# An antibody Fv against a maltose acetyltransferase domain-containing protein

The surface covered by this Fv belongs to a maltose acetyltransferase domain-containing protein from Bacillaceae. It takes in the N-terminal loop, a charged helix, the end of another helix with the loop that follows, and a neighbouring patch of strands. Every structure and binding outcome described here was computed, not measured.

Target sequence: MKDKLKIHYKRGTEELKRDNIRAHRLNQEFNNTDVEEFERKEEIIRTLFGSVGDHPSLEHNFHCDLGYNIHVGDNFYAGYNCTILDMTEVIIGDNYLYENGDKLAEKLALLDD

Starting Fv: VH: QVQLVQSGAEVKKPGASVKVSCKASGYGLISKYTNWVRQAPGQGLEWMGYIRENVGYTDYAQKVQGRVTMTADTSTSTAYMDLRSLRSDDTAVYYCARYKALGNSWKLAVWGQGTTVTVSS VL: DIVMTQTPLSLSVTPGQPASISCKSSQSLLDSDGDNFLYWYLQKPGQPPQLLIYEASNRLSGVPDRFSGSGSGTDFTLKISRVEAEDVGIYYCMQLGRLPLTFGQGTKVEIK

In silico complex, binder last:
């Protein structure tokens, strides 16, 4: 995926460290939710990710680098222990299903427009 | 779909300030980079700056640097543009705009309806 | 800053006739991936700008095929094969290659 929005940021090491800590705290908040806290989990996903379509669903032990570089379409689902290394933009189309630690890079090659 | 709805028209005197809001409703592959673009009567489009709402980072056009502050309230999905020390040449329609993803490309395709700000004595 | 220069600044067109608008940038808009950061907008009276063409030559979904974009690097063209009454307004090119985002001066298209 090409990073076409990089003109909007040039960040020093201190800013990236701050952003990384922000994302890790949100990861911790998400991973400490109760399994039935569906609204709180969705609220955290929408705060963490750069953009999110309708009906996101994410299982526990999620981790990412920055969060705000993650963009998902409608009906995004990721199973347990998903890690998205979003030091650059990661754009995932609609109806994406990620399970059981499958490598995300292989799944991204199937993105719809 | 995502829509951007801006606050209503404002009439101000020179030296005052104005704060325009831009609320996003709906969900989608729409970036949280909110750009602000203004258009003086009978004139072209002029970019003023942006805010990256997730983290609050901003960059402002040189012409308004020092007089503008862009902020966001993520809990209400609302961005704000505060322009201070208004002059008559700040009279313009102010637009907010966001990028929409299609394929591998971001496009500045989602625009608010515009907010008319009139600065007159 | 990248200066965007449009010609002509005004067009008066008989309905059904073609129109052509030029946009020149002061620096190349071609990126390392071969994409041009050049965009065309139409602003109808009383409305915000609406995107027509992205990355120089791609029509946004819902834009009629009478609109086409071409060019690369510093020289770009928007063509309307048959101008219709609904095409009236001001056309802008815009670059997304470098901040500040910059627009051409605009080309007003009118019907004779």
């Amino acid at each position: 995926m090409k990073d076409k929005l990089k003109i909007h940021y040039k960040r020093g090491t201190e800013e990236l460290k701050r952003d990384n800590i922000r994302a890790h705290r949100l990861n911790q908040e998400f991973n400490n939710t109760d399994v039935e806290e569906f609204e709180r989990k969705e609220e955290i996903i929408r705060t963490l990710f750069g953009s999110v379509g309708d009906h996101p669903s994410l299982e526990h032990n999620f981790h990412c680098d920055l969060g705000y570089n993650i963009h998902v379409g409608d009906n995004f689902y990721a199973g347990y222990n998903c890690t998205i290394l979003d030091m650059t933009e990661v754009i995932i189309g609609d109806n994406y299903l990620y399970e059981n630690g499958d490598k995300l890079a292989e799944k991204l090659a199937l993105l719809d427009d | 779909q995502v829509q951007l709805v801006q606050s209503g028209a404002e009439v101000k005197k020179p030296g005052a300030s104005v704060k325009v809001s831009c609320k996003a409703s709906g969900y989608g592959l729409i970036s949280k980079y909110t750009n602000w673009v203004r258009q003086a009567p009978g004139q072209g489009l002029e970019w003023m700056g942006y805010i990256r709402e997730n983290v609050g980072y901003t960059d402002y056009a040189q012409k308004v640097q020092g007089r503008v502050t862009m902020t966001a309230d993520t809990s209400t999905s609302t961005a704000y543009m505060d322009l201070r020390s208004l002059r008559s040449d700040d009279t313009a329609v102010y637009y907010c705009a966001r990028y929409k993803a299609l394929g591998n490309s971001w496009k500045l395709a989602v625009w608010g309806q515009g907010t008319t700000v009139t600065v007159s004595s | 800053d990248i200066v965007m220069t449009q010609t002509p600044l005004s067009l008066s067109v008989t309905p059904g006739q073609p129109a052509s608008i030029s946009c020149k940038s002061s620096q190349s808009l071609l990126d390392s991936d071969g994409d041009n950061f050049l965009y065309w907008y139409l602003q109808k009276p009383g409305q915000p700008p609406q995107l027509l063409i992205y990355e120089a030559s791609n029509r946004l979904s819902g834009v009629p095929d009478r609109f086409s974009g071409s060019g690369s690097g510093t020289d770009f063209t928007l063509k309307i094969s048959r101008v219709e009454a609904e095409d009236v307004g001001i056309y802008y090119c815009m670059q997304l290659g470098r901040l500040p985002l910059t627009f051409g001066q605009g080309t007003k298209v009118e019907i004779k």

Binder residues carry H: or L: for the heavy or light chain and are numbered sequentially along each chain. Target residues have no prefix, so H8 is a target histidine.

## The charged helix and the N-terminal loop

In step 1, predicted affinity after H:Y57E + H:N104G turned out far lower than that of the start. H:Y57, in CDR-H2, had lain against R11 and D19 and hydrogen-bonded to D19, while H:N104, in CDR-H3, had rested on M1. The variant could not be placed reliably. Glutamate near D19 may have been repelled, and glycine may have loosened CDR-H3, but the effects were not separated.

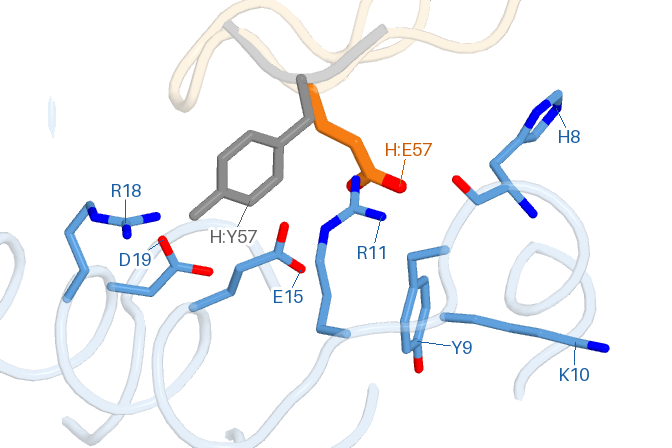
H:Y57E laid onto the earlier pose near R11, E15 and D19, with the old side chain gray, the new one orange and target residues blue. Throughout, dashed lines are the polar contacts of just the one model drawn; only those that persist from model to model count as bonds in the text.

The H:N35L variant of step 2 was predicted to be a far weaker binder than the running best, still the starting design. H:N35 had only grazed H8, so lost contact hardly explains the result, and the variant gave no dependable pose. This position usually faces the heavy-light interface, where a polar side chain may have supported the surrounding loops.

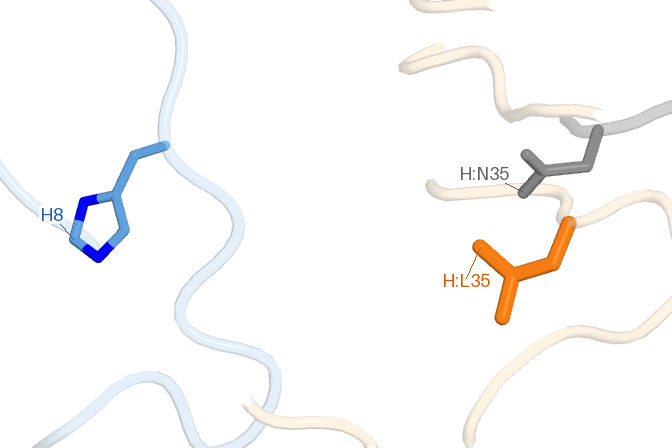
H:N35L beside target H8.

## The helix end and the strand patch

For step 3, the modelled complex suggested that H:N54Q + H:N104L tightened binding, and the pair was carried forward. H:N54 had hydrogen-bonded to the backbone of T47 and F49. Glutamine kept those bonds and the packing on Y68, and also reached the backbone of L48. The bond from this position's backbone to R22 disappeared, as did that from H:K32 to F49. H:L104 left M1 and only brushed K4, I91 and L110. A longer amide plausibly suited the exposed backbone at the helix end, although neither edit was tested alone.

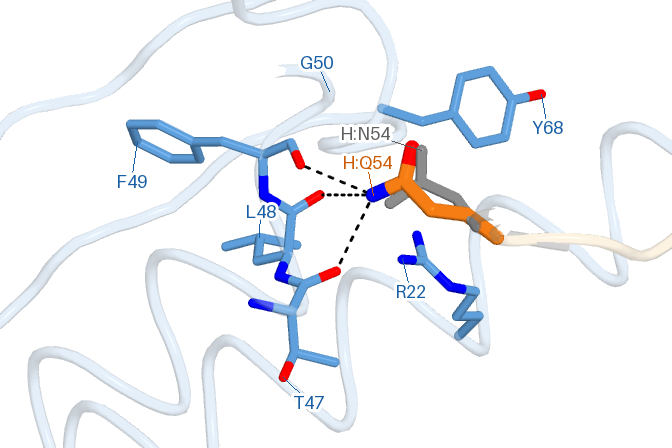
H:N54Q with R22, T47, L48, F49 and Y68.

With H:I30Q + H:R52L + H:W106L + L:S61K, in step 4, the computed grip on the target was far looser than before. H:R52 had packed against Y68 and hydrogen-bonded to its backbone and to N69, despite lying near the like charge of R11. H:W106 had covered L5, H71 and I91, a spread that leucine would struggle to match. H:I30 had made little contact and L:S61 none that persisted, so suspicion fell on the two leucines, with no trustworthy pose to confirm it.

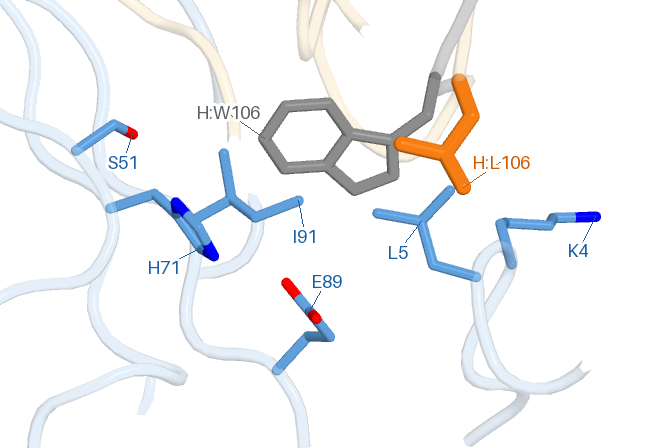
H:W106L laid onto the earlier pose, among L5, H71, E89 and I91.

Step 5 gave the binder H:G28L + H:N35R + H:Y99F + L:L99V, and its affinity was expected to fall steeply. No convincing complex emerged. H:G28 had bonded to V52, backbone to backbone, an approach that a side chain might obstruct. The other edited residues had all sat around H8. Phenylalanine lacks the hydroxyl with which H:Y99 could bond to that histidine, valine has less reach toward I7 and H8, and arginine brings bulk and charge. Any of these could have contributed.

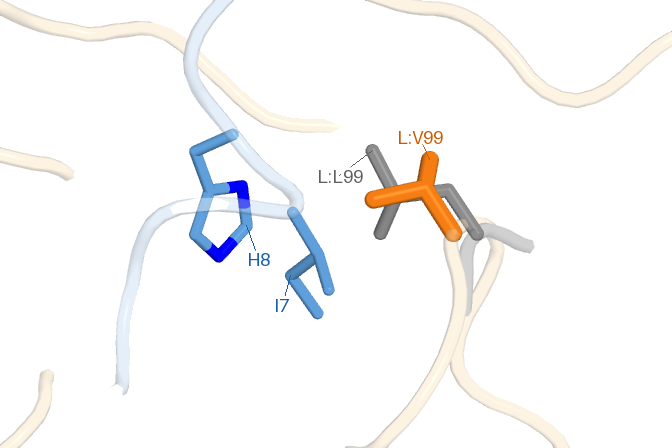
L:L99V laid onto the earlier pose, next to I7 and H8.

In step 6, modelled affinity following H:A101Y + H:L104K came out higher, making this the running best. H:A101 had had no lasting contact, whereas tyrosine lay against M1 and I91. H:K104 also settled on M1, replacing the glancing contacts of leucine. An aromatic ring covering hydrophobic surface is an attractive explanation, but the gain belonged to the pair.

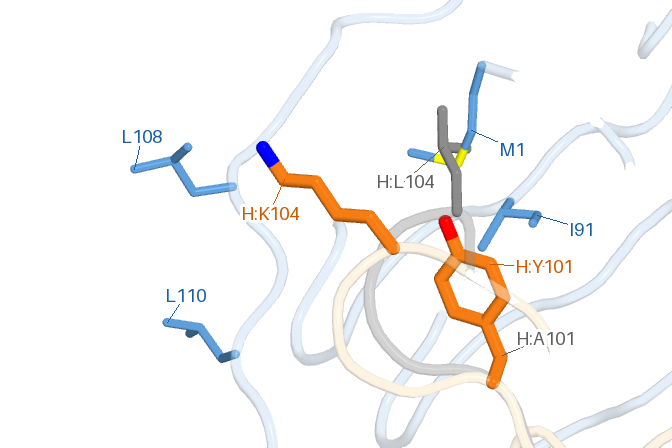
H:A101Y + H:L104K with M1, I91, L108 and L110.

## CDR-H1 and the light-chain edge

The step 7 variant, H:Y27V + H:G28L + H:Y57H + L:D35L, was computed to bind far more weakly than the running best. H:Y27 had leaned on R46, G53 and D54, next to the bond between H:G28 and V52. H:Y57 had spanned R11, E15 and D19, and L:D35 had formed a salt bridge with K4, which leucine cannot make. With several regions changed and the pose uncertain, no single cause could be assigned.

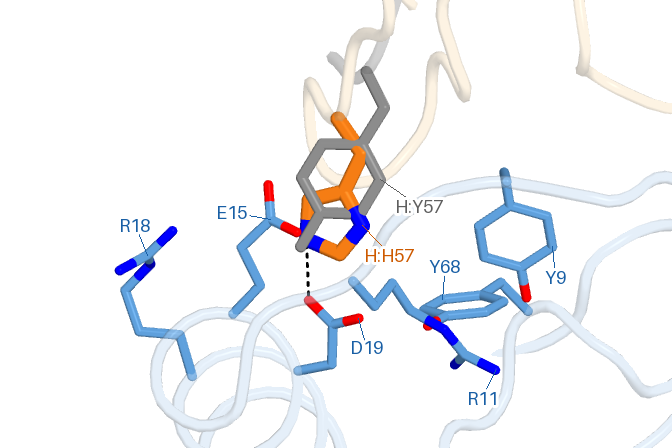
H:Y57H near R11, E15, R18 and D19.

Modelling of step 8 indicated that H:Y33P + L:L99I greatly loosened binding. H:Y33 had contacted L5 and H8, and L:L99 had contacted I7 and H8. The variant found no well-defined position on the target. Proline removes a backbone NH and restricts the chain, so it may have distorted CDR-H1, though the light-chain isoleucine could also have fitted poorly.

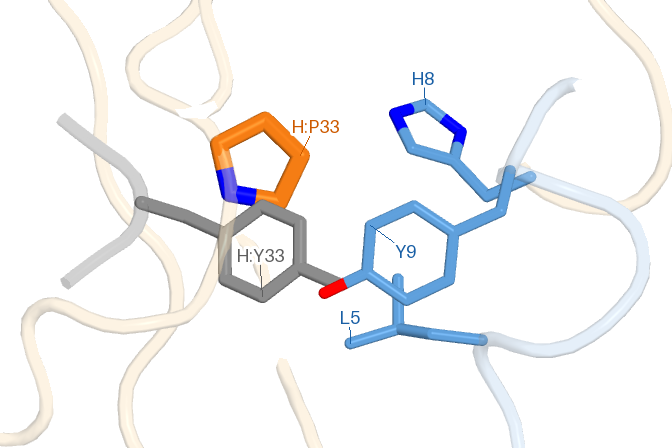
H:Y33P with L5, H8 and Y9.

In step 9, the predicted grip of L:F37Y was about as tight as before, and the edit was not kept. Both rings lay against K4. The added hydroxyl apparently found nothing useful to do and caused little trouble.

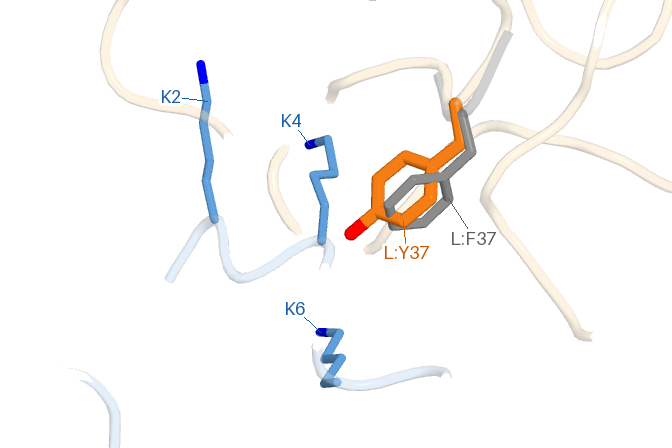
L:F37Y near K2, K4 and K6.

With H:L29I, in step 10, affinity was expected to fall. Isoleucine still touched H71 and V72, as leucine had, but neighbouring H:G28 lost its backbone hydrogen bond to V52. Branching closer to the main chain probably shifted the loop out of position. The running best kept leucine.

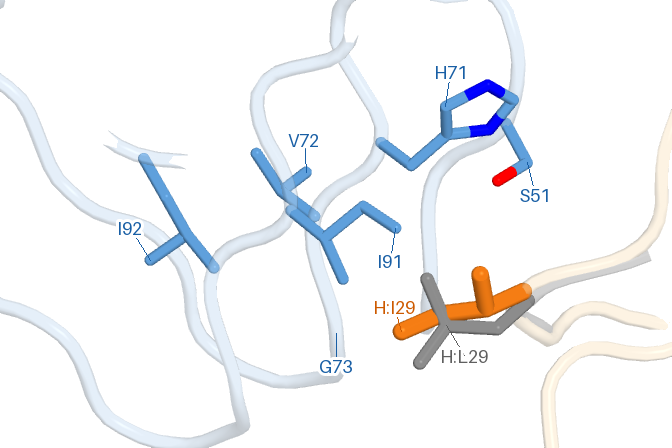
H:L29I against H71, V72 and G73.

Computed affinity after H:Y33I, in step 11, proved higher, and this single edit joined the running best. Isoleucine retained the contacts with L5 and H8 and added Y9. Nearby, H:R52 came to rest on H8 while L:L99 lost touch with it. The ring was evidently dispensable, and a compact aliphatic side chain may have let the target's N-terminal loop seat better, without the backbone constraints of proline.

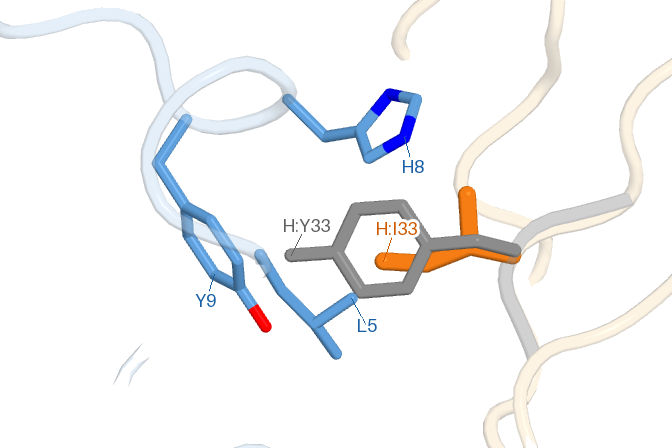
H:Y33I with L5, H8 and Y9.

Step 12 produced H:I30T + H:S31T + H:K104N + L:E55R, a stronger predicted binder than the running best, and all four edits were carried forward. The contacts do not explain the gain. H:T30 skimmed G50 and S51 as isoleucine had, and H:T31 added faint contacts with G50 and H71. H:N104, the starting residue again, grazed M1 where lysine had by then only brushed D112. L:R55 gave up the glutamate's salt bridge with K4 for a light touch on M1. Meanwhile H:I33 lost its packing on L5, and H:R52 its packing on H8 and Y9.

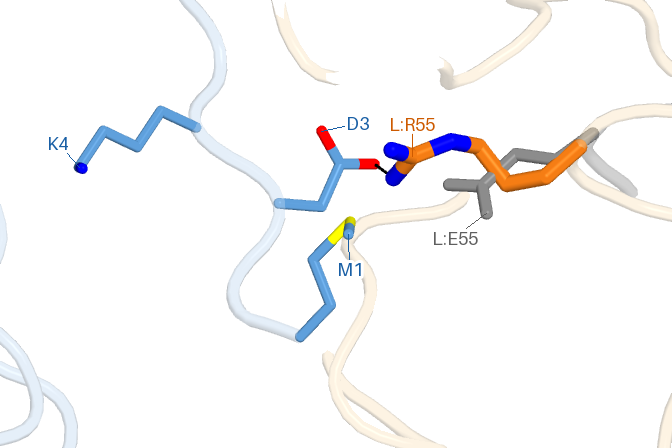
L:E55R near M1, D3 and K4.

## CDR-H2 and CDR-H3

For step 13, the model suggested that H:K32N + H:Q54N + H:Y101L + H:N104G loosened binding sharply, and it offered no reliable pose. H:K32 had hydrogen-bonded to the backbone of R46, and H:Q54 to that of T47, L48 and F49. Shortening both may have weakened the hold on the helix end. The variant also lost the ring over I91 and put glycine into CDR-H3, so the cause remained unresolved.

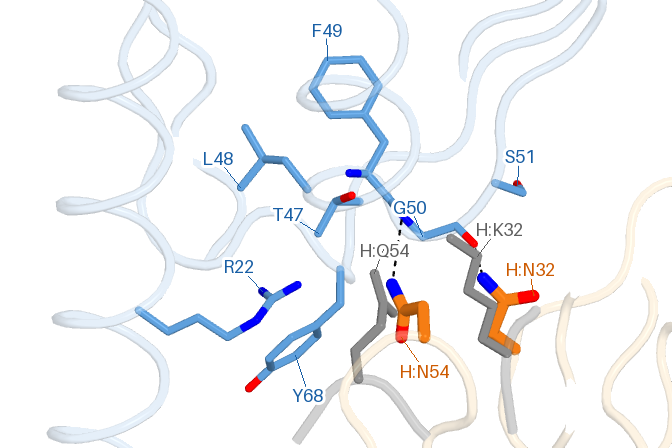
H:Q54N + H:K32N with T47, L48, F49, G50 and Y68.

In step 14, H:T30H + H:Y50H + H:W106M + L:R55H left the modelled grip far looser than before, and the edits were dropped. H:W106 had bridged L5, H71 and I91 and hydrogen-bonded to E89. Methionine lay on H8 instead, while H:Y99 lost both its packing and its hydrogen bond there. H:H50 kept the tyrosine's contact with H8, and L:H55 made no persistent contact. There were gains: the backbone of H:H30 bonded to S51, H:T31 and H:Y101 met H71, and H:Y101 bonded to E89. These did not compensate. Losing the tryptophan was a plausible cause, though that edit was never isolated.

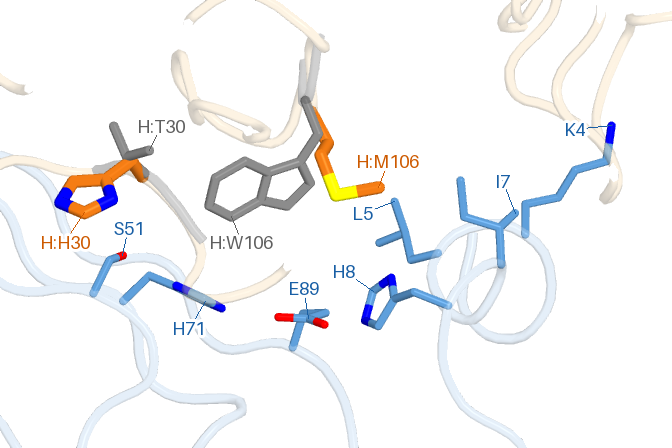
H:W106M + H:T30H with L5, H8, S51, H71 and E89.

## The whole interface

The best design overall was that of step 12, predicted to bind far better than the start and with a confidently modelled interface. It differed from the start by H:I30T + H:S31T + H:Y33I + H:N54Q + H:A101Y + L:E55R.

Final Fv: VH: QVQLVQSGAEVKKPGASVKVSCKASGYGLTTKITNWVRQAPGQGLEWMGYIREQVGYTDYAQKVQGRVTMTADTSTSTAYMDLRSLRSDDTAVYYCARYKYLGNSWKLAVWGQGTTVTVSS VL: DIVMTQTPLSLSVTPGQPASISCKSSQSLLDSDGDNFLYWYLQKPGQPPQLLIYRASNRLSGVPDRFSGSGSGTDFTLKISRVEAEDVGIYYCMQLGRLPLTFGQGTKVEIK

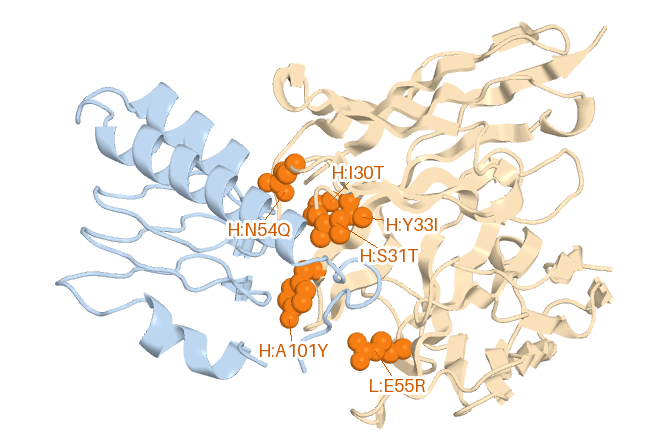
The final complex, with the target pale blue, the binder pale orange and side chains that differ from the start as orange spheres.

The predictions favored an interface carried mainly by the heavy chain. At the helix end, they favored long hydrogen-bonding side chains, H:K32 and H:Q54, reaching the target's backbone. Beside these, H:Y27 covered R46 and G53, H:G28 bonded to V52, and H:L29 met H71 and V72. Around H8, the preferred set was aliphatic H:I33 with aromatic H:Y50 and H:Y99, while L:L96 and L:L99 covered I7. Large rings held the strand patch, through H:W106 and H:Y101, and the charged helix, through H:Y57 and its bond to D19.

Single edits supported isoleucine over tyrosine at H:33, leucine over isoleucine at H:29, asparagine over leucine at H:35, and either ring at L:37. The other preferences rested on contacts and grouped edits. With that caution, the predictions argued against shrinking H:W106, replacing H:Y57, adding a side chain at H:28, or introducing proline at H:33 or glycine at H:104.